The target was a bacterial coenzyme Q-binding protein COQ10 START domain-containing protein, or possibly one domain of it, with the sequence: MRRLATCESLIAAPTSAVMAVIGDLERHWELLGPLVTVARLERDTNGHPVGAELVVRGPCGSRRRVRTRVESVDARSLVGLAVAGRSGAPTRVRVRWRVEPAPSPGTTRVQLEIAAVELRAFDRTLVLLGGRRLLQRIAAHAVAALAATVDADEGARNPRAVTPRARRWR

The starting design was a helical minibinder of 72 residues: MTEEQARDVEEMILILILFGFRVDEGVEFPREETERMRELFRELVERNREGFDPEQLRAFEEFIREMERRIQ

Backbone model:
């Protein structure tokens, strides 16, 4: 399995707060940002979200449908499989979110990794040419959006926690 | 890498995305547009051939053949 993109960040919040955002499958895919639209949530027979159909925007009005499904969730990780293409040999990408406590109290290290399971010829060619930069930008956006969402949720519970640091107020 | 080489690579990436997204979505390609994309992609490869390794060049040839199949 080939790594296509990775992004890490530190978030000033406990791991449970960070995973609460990541694991909120009603909103999870909204973290992917402006090039990706959530067309619909896919639900199991009990009505719980298990995946999403996404539309990825490209140049010149081009669009690509991507179906995602959660493969596993636990207290510190969420793994999903994204599939693009309608033919018998689709592109398959595994997306892994991982969180762990950082040394600083109340701080979480977050990692987002995107790896190829299978690549269609044009996707493989795109990767070889350097097309990983688009995936890296999506990963970086998702991690930044996670941090912002966590900060907003923590601010609603503890307004002092989101007050800008002293240098902005001095 | 020069600024011109970087622009050529970006254009190759755009052709790949545009073609690949349409293939995945089952959108038909006008024959003339596909022929133009193939010729442009080939020209960009040849103009920059020394900057690509053999694995890249093989992948580019495979992509060009994919475009050719769609022209027929």
């Amino acid at each position: 399995m080939r790594r296509l993109a990775t992004c890490e960040s530190l978030i000033a919040a406990p791991t449970s707060a960070v995973m609460a955002v990541i694991g909120d499958l009603e909103r999870h895919w909204e973290l992917l940002g402006p090039l990706v639209t959530v067309a619909r949530l896919e639900r199991d027979t009990n009505g719980h979200p298990v995946g999403a159909e996404l539309v990825v925007r490209g140049p010149c009005g081009s669009r690509r449908r991507v179906r995602t499904r959660v493969e596993s969730v636990d207290a510190r990780s969420l793994v999903g499989l994204a599939v693009a293409g309608r033919s018998g040999a689709p592109t398959r990408v595994r997306v892994r979110w991982r969180v762990e406590p950082a040394p600083s109290p109340g701080t979480t290290r977050v990692q987002l990794e995107i790896a190829a399971v299978e690549l269609r010829a044009f996707d493989r060619t795109l990767v070889l040419l350097g097309g990983r930069r688009l995936l890296q930008r999506i990963a970086a956006h998702a991690v930044a959006a996670l941090a912002a969402t966590v900060d907003a949720d923590e601010g609603a519970r503890n307004p002092r926690a989101v007050t800008p640091r002293a240098r902005r107020w001095r | 890498m020069t600024e011109e080489q970087a622009r050529d690579v970006e254009e190759m990436i755009l052709i790949l995305i545009l073609f690949g997204f349409r293939v995945d979505e089952g959108v038909e390609f006008p024959r003339e547009e596909t022929e133009r994309m193939r010729e442009l992609f080939r020209e960009l490869v040849e103009r920059n051939r020394e900057g690509f390794d053999p694995e890249q060049l093989r992948a580019f040839e495979e992509f060009i053949r994919e475009m050719e199949r769609r022209i027929q």

The site on the target combined a largely nonpolar helical face (A121, F122, T125, L126, L128 and L129, alongside R124) with strand and loop residues, including P59, C60, S62 and the arginines R64, R86 and R120. The binder approached it mainly through its first and third helices. All structures and outcomes described here were computed, and none was measured. Each candidate carried several replacements in the binder and was compared with the baseline, the best design up to that point.

The first candidate combined D24N, E25R and E62I. The original acids formed salt bridges with target arginines: D24 with R64 and R120, E25 with R65, and E62 with R124. The variant was predicted to lose much of its affinity. No reliable pose emerged, plausibly because three favorable charge pairs had been removed and a positive charge added beside a basic surface.

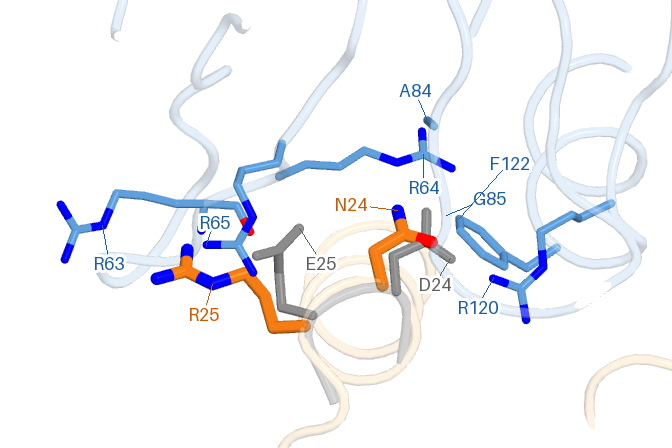
D24N and E25R, overlaid on the baseline pose near target R64, R65 and R120, with old side chains in gray, new ones in orange and target residues in blue. These views use one predicted model apiece and draw its polar contacts as dashes; the text follows the consensus of the predictions, so the two can differ.

The next replacements were M12Y, I17V and E25L. M12 had rested on target L129 and I17 on target P59 and L126, while E25 paired with target R65. The predicted outcome was a large loss of affinity, with no dependable placement of the binder. Valine may have left a gap, and leucine could not form a salt bridge, but the effects were inseparable.

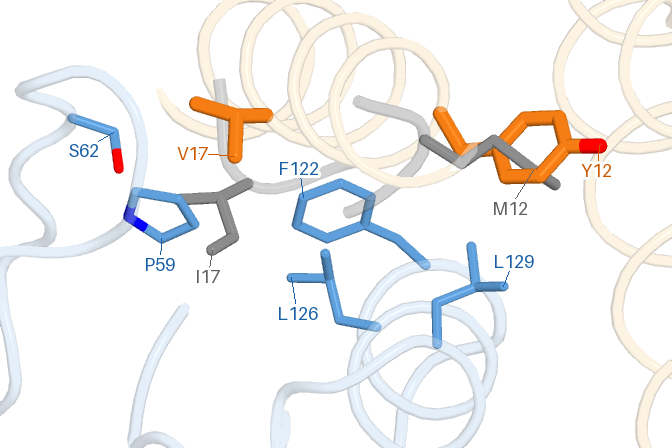
I17V and M12Y with target P59, L126 and L129.

E25R and E62K reversed the charges of the acids facing target R65 and R124. The modelled binding outlook was strongly negative. R25 only grazed target R86, K62 found no lasting partner, and contacts along the first helix rearranged. Exchanging attraction for repulsion near arginines was the likely cause.

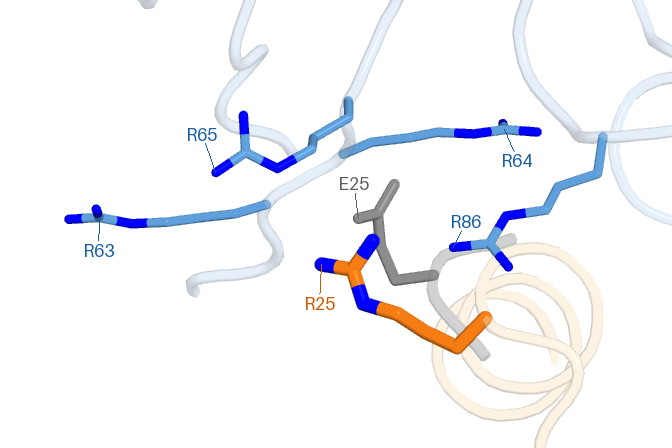
E25R with target R64, R65 and R86.

Another candidate carried L16H, F21E and Q56M. L16 had lain against target T125, F21 against target S62, R63 and R64, and Q56 had hydrogen-bonded to the backbone of target L128. This variant was expected to bind far more weakly, and its pose was uncertain. Two nonpolar contacts had become polar and a hydrogen-bonding amide was gone, any of which could have contributed.

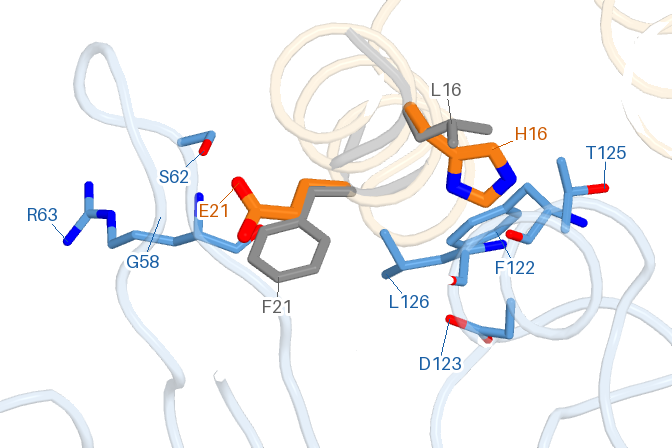
F21E and L16H, overlaid on the baseline pose near target S62, R63, T125 and L126.

I13V, F21L and A59S came next. I13 had packed against target L126 and L129, F21 along target S62 to R64, and A59, in the third helix, against target T125. The prediction was a loss of affinity. V13 kept both partners and S59 added a hydrogen bond to T125, but L21 reached only R64, and binder L14 and D24 lost packing. The extra bond apparently did not offset the reduced coverage.

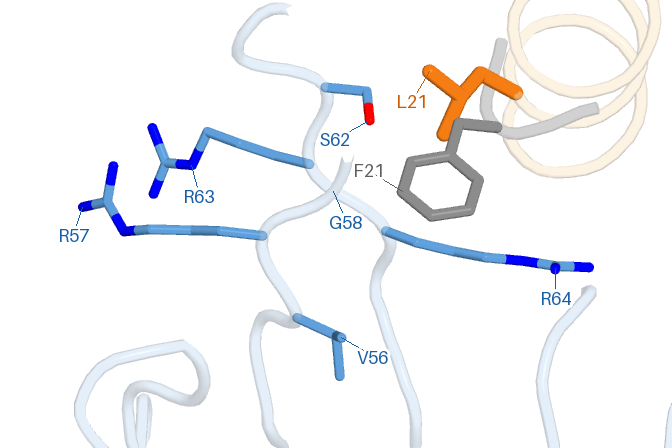
F21L with target S62, R63 and R64.

In the candidate with L14R, F29L and F60M, the original L14 had touched target P59, the loop residue F29 had no stable partner, and F60 had covered target T125 and L129. The computed binding outlook was positive. R14 only brushed target P59 and C60, L29 remained out of contact, and M60 retained L129 alone. Flexible methionine may have fitted the helical face more easily, although the contacts did not explain the gain. All three replacements entered the baseline.

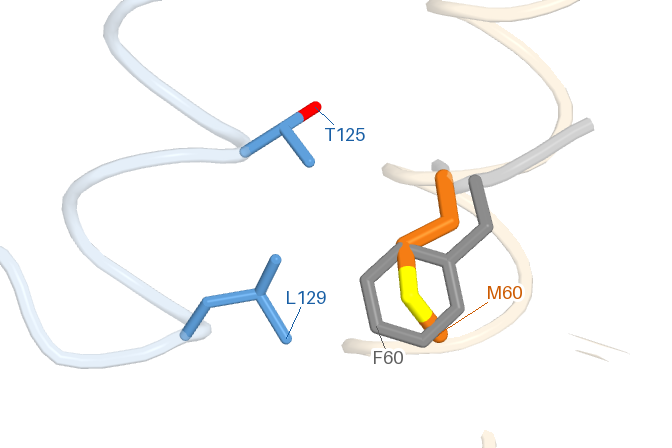
F60M with target T125 and L129.

I13Y, G20D and F52W followed. I13 had contacted target L126 and L129, G20 lay just within reach of target F122, and the loop residue F52 leaned on target L129. The variant was predicted to lose a great deal of affinity and could not be placed reliably. Every side chain had grown, suggesting crowding, and aspartate brought a charge close to an aromatic ring.

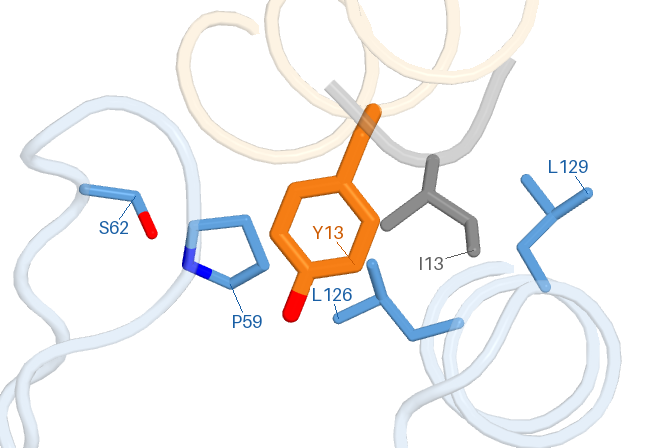
I13Y with target P59, L126 and L129.

L16W was paired with E25D. In this baseline L16 nestled among target F122, T125 and L126, while E25 bound both the side chain and backbone of target R65. The predicted result was a steep fall in affinity, without a credible pose. Tryptophan may have overfilled the space, and aspartate may have been too short to reach its partner.

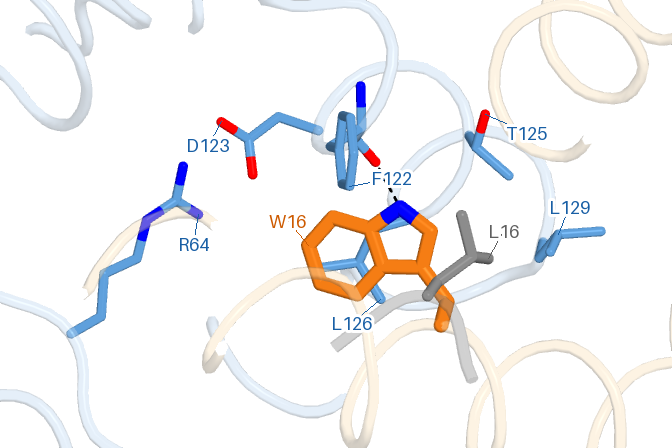
L16W with target F122, T125 and L126.

L18P and D24P both altered the first helix, where L18 had touched target C60 and D24 had packed on target F122 and paired with target R64 and R120. The modelled outlook for binding was very poor, and no pose was trustworthy. Proline lacks the amide hydrogen that a helix uses, so distortion probably compounded the removal of the acid.

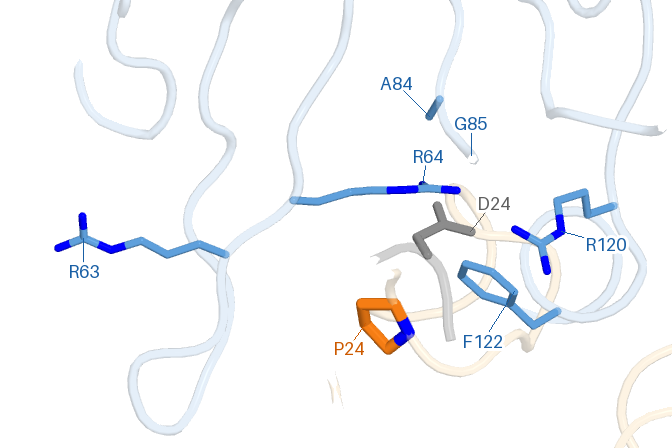
D24P, overlaid on the baseline pose near target R64, R120 and F122.

The following candidate carried F21Y and E66D. F21 had lain along target G58 and S62 to R64, whereas E66 had no regular contact. This variant was predicted to gain affinity. Y21 kept S62 to R64 and reached target F122, and D66 skimmed target A121. Binder D24 gained a backbone hydrogen bond to target R86, and binder E25 exchanged target R65 for a salt bridge with R86. This new attachment to the loop may have supplied the benefit, though neither replacement could be credited alone. Both were carried forward.

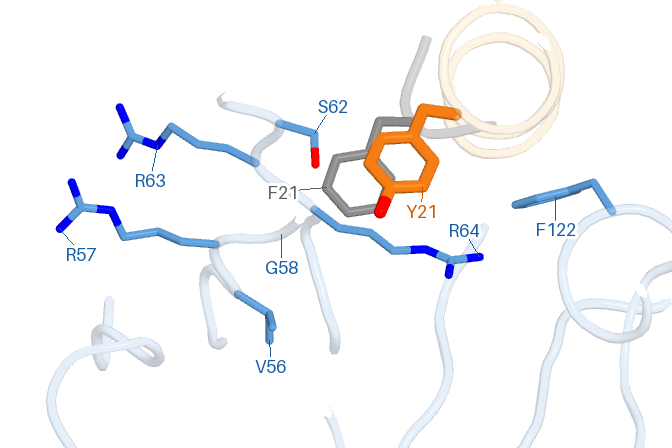
F21Y with target S62, R63, R64 and F122.

I13V, L16I and F63Y were conservative replacements. I13 had touched target P59 and L126, L16 target F122, T125 and L126, and F63 target F122. The computed outcome was a large loss of affinity. I16 and Y63 kept their partners, V13 traded P59 for target L129, and binder A59 lost its packing on target R124 and T125. Binder D24 also left F122. Small differences in shape had perhaps disturbed the seating of both helices.

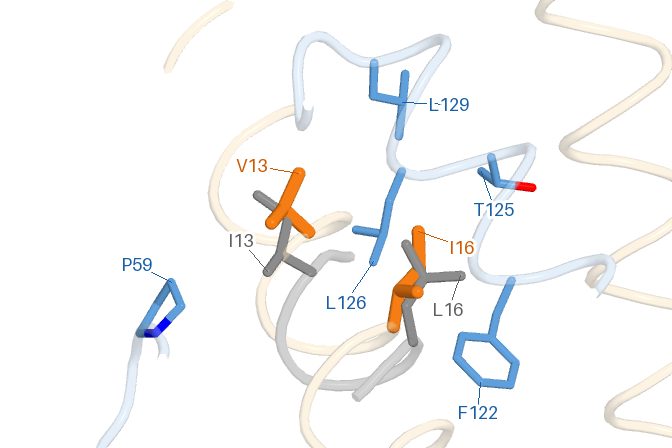
L16I and I13V with target P59, F122, T125, L126 and L129.

L16R and I17V were then combined with the reversion Y21F. L16 had occupied its site on the target helix, I17 had met target P59 and S62, and Y21 had spanned target S62 to R64 and F122. The predicted binding outlook was strongly negative, with the pose unresolved. Arginine was probably a poor substitute for leucine in largely nonpolar surroundings, although the other replacements may have shared the cost.

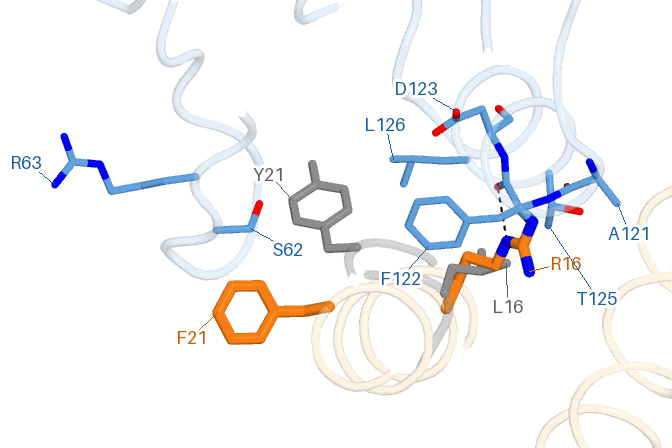
L16R and Y21F with target S62, R63, F122, T125 and L126.

L18R, R22Y and R58E changed three positions that had no persistent target contact in the baseline. The variant was expected to bind more tightly. R18 and Y22 still had no steady partner, and E58 only approached target R124. However, binder F19 and V23 now packed on target F122, with V23 also meeting target R120, while binder Y21 lost S62, R64 and F122. The benefit was probably indirect, through repacking or a more suitable charge near R124. This candidate became the baseline.

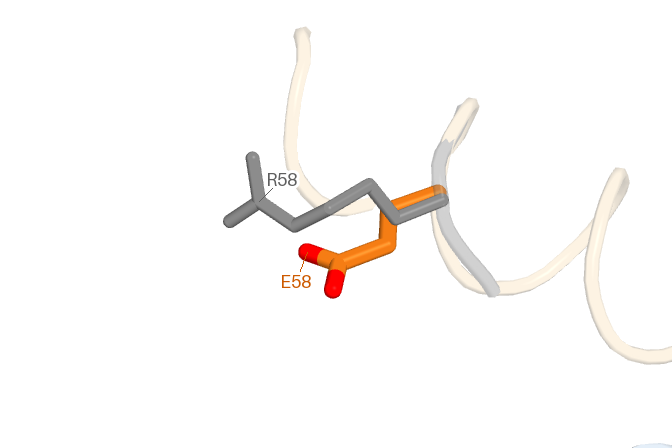
R58E, with no target residue near enough to be drawn.

The next candidate contained L16G, E25D and Q56F. L16 had packed on the target helix, E25 had paired with target R86, and Q56 had bonded to the backbone of target L128. The predicted outcome was a severe loss of affinity, and no convincing complex formed. Glycine offered no side chain for packing and phenylalanine none for hydrogen bonding, so several anchors had probably weakened together.

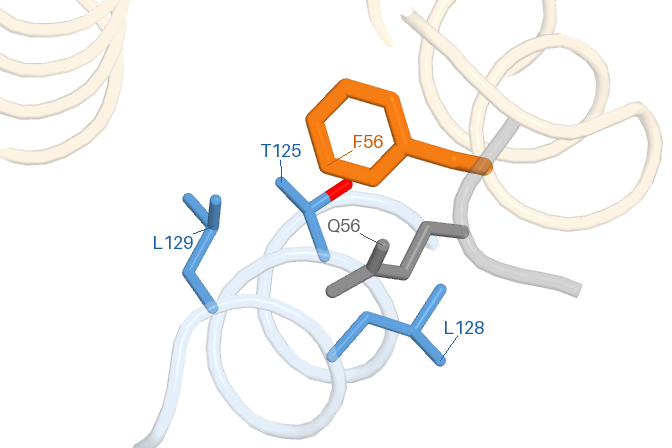
Q56F with target T125, L128 and L129.

Q56F was also examined with V23N and F63W. V23 had touched target R120 and F122, F63 had shared F122, and Q56 had held the backbone of target L128. The computed outlook for binding was very unfavorable, with no reliable pose. A polar amide and a larger ring may have spoiled the packing around F122, adding to the missing hydrogen bond.

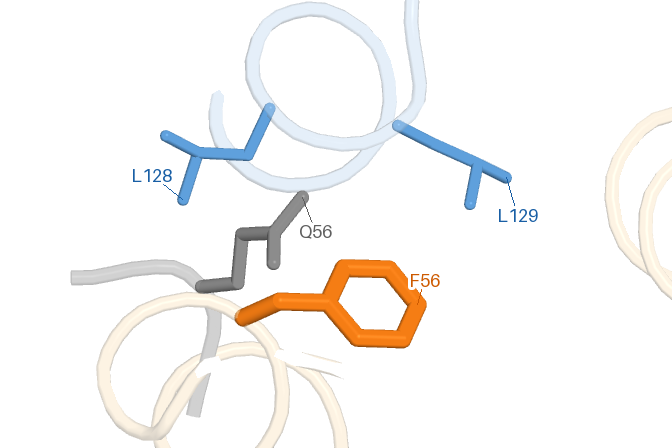
Q56F with target L128 and L129.

R14K, D24N and R65A were introduced together. R14 had rested on target C60, and the binder's own R65 had no steady contact. D24 had paired with target R64, packed on target G85 and shared a backbone hydrogen bond with target R86. The variant was predicted to lose affinity. K14 kept C60 and A65 stayed clear of the target, but N24 retained only G85. Since asparagine resembles aspartate in size, the missing charge was a likely explanation.

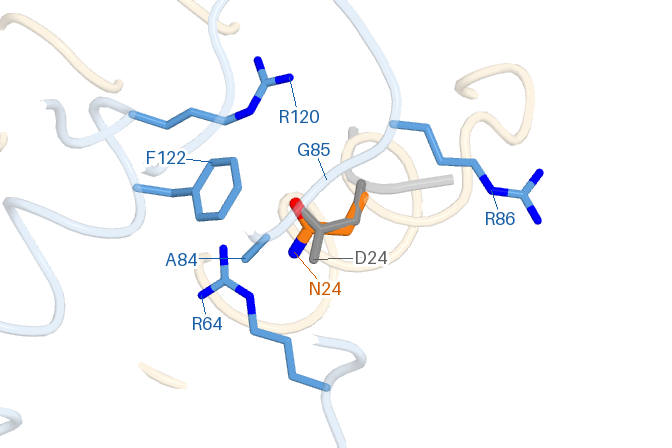
D24N with target R64, G85 and R86.

I17L and D24A altered the isoleucine lying against target P59 and S62 and the acid engaging target R64, G85 and R86. The prediction was a large loss of affinity. L17 kept both partners, whereas A24 preserved only the backbone bond to R86, and binder V23 lost target R120. The result again suggested a need for the carboxylate, although leucine's different branching may also have mattered.

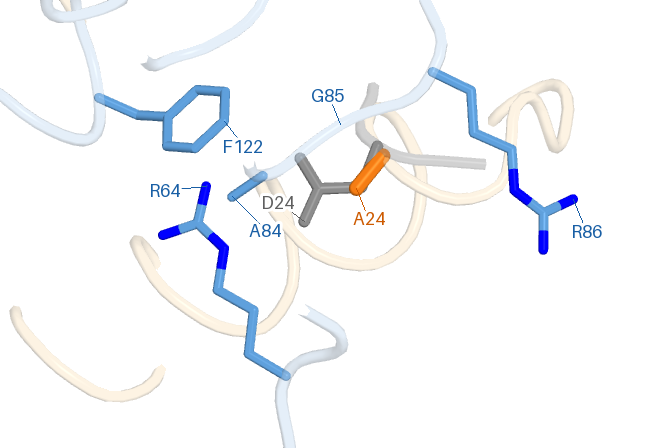
D24A with target R64, G85 and R86.

L16M was combined with F41M. L16 had fitted among target F122, T125 and L126, while F41, in the second helix, scarcely reached T125. The modelled binding outlook was strongly negative, and the pose was indeterminate. Methionine may have matched the site less well than leucine, or removing F41 may have loosened the binder's fold.

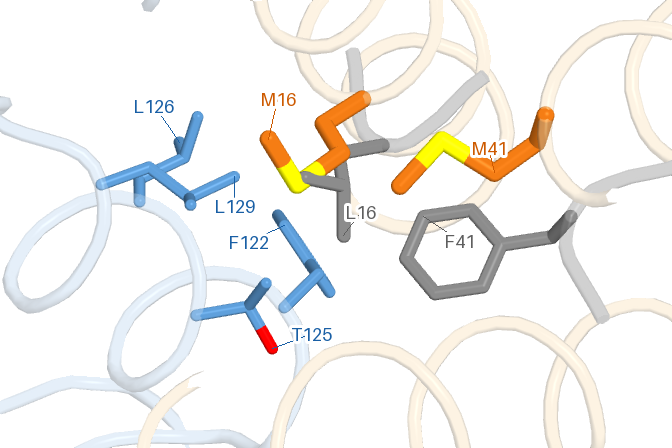
L16M and F41M with target F122, T125, L126 and L129.

The best design overall carried L14R, L18R, F21Y, R22Y, F29L, R58E, F60M and E66D. It had a confidently modelled interface and was predicted to bind far better than the starting design. Its sequence was: MTEEQARDVEEMIRILIRFGYYVDEGVELPREETERMRELFRELVERNREGFDPEQLEAMEEFIRDMERRIQ

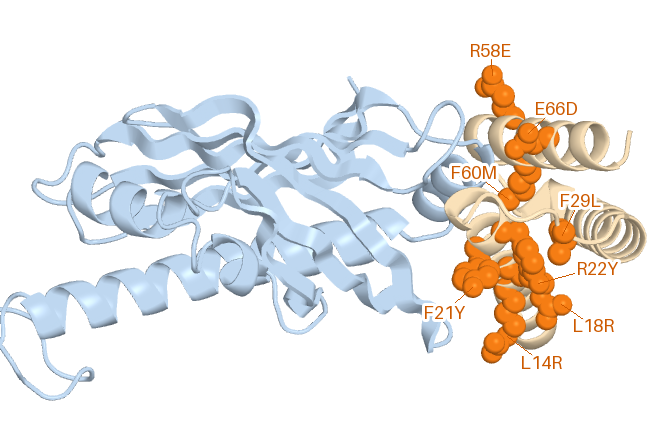
The whole final complex, with the target in pale blue, the binder in pale orange and side chains differing from the start as orange spheres.

Taken together, the predictions favored closely fitted nonpolar side chains against the target helix: binder L16 on F122, T125 and L126, binder F19, V23 and F63 around F122, a small A59 on T125, and binder F52 and M60 on L129. Binder I13 and I17 covered target P59, and the amide of binder Q56 held the backbone of target L128. Around this packing, the predictions favored acids opposite target arginines, with D24 facing R64, E25 facing R86, E55 facing R2 and E62 facing R124.

They disfavored neutralizing or reversing the acids at binder positions 24, 25 and 62, putting proline in the first helix, and adding bulk or polarity to the central packing. Every candidate that replaced L16 suffered a large predicted loss, even with isoleucine or methionine, although no replacement was ever tested alone. The predicted gains came from candidates that preserved L16 and those three acids while adjusting positions around them.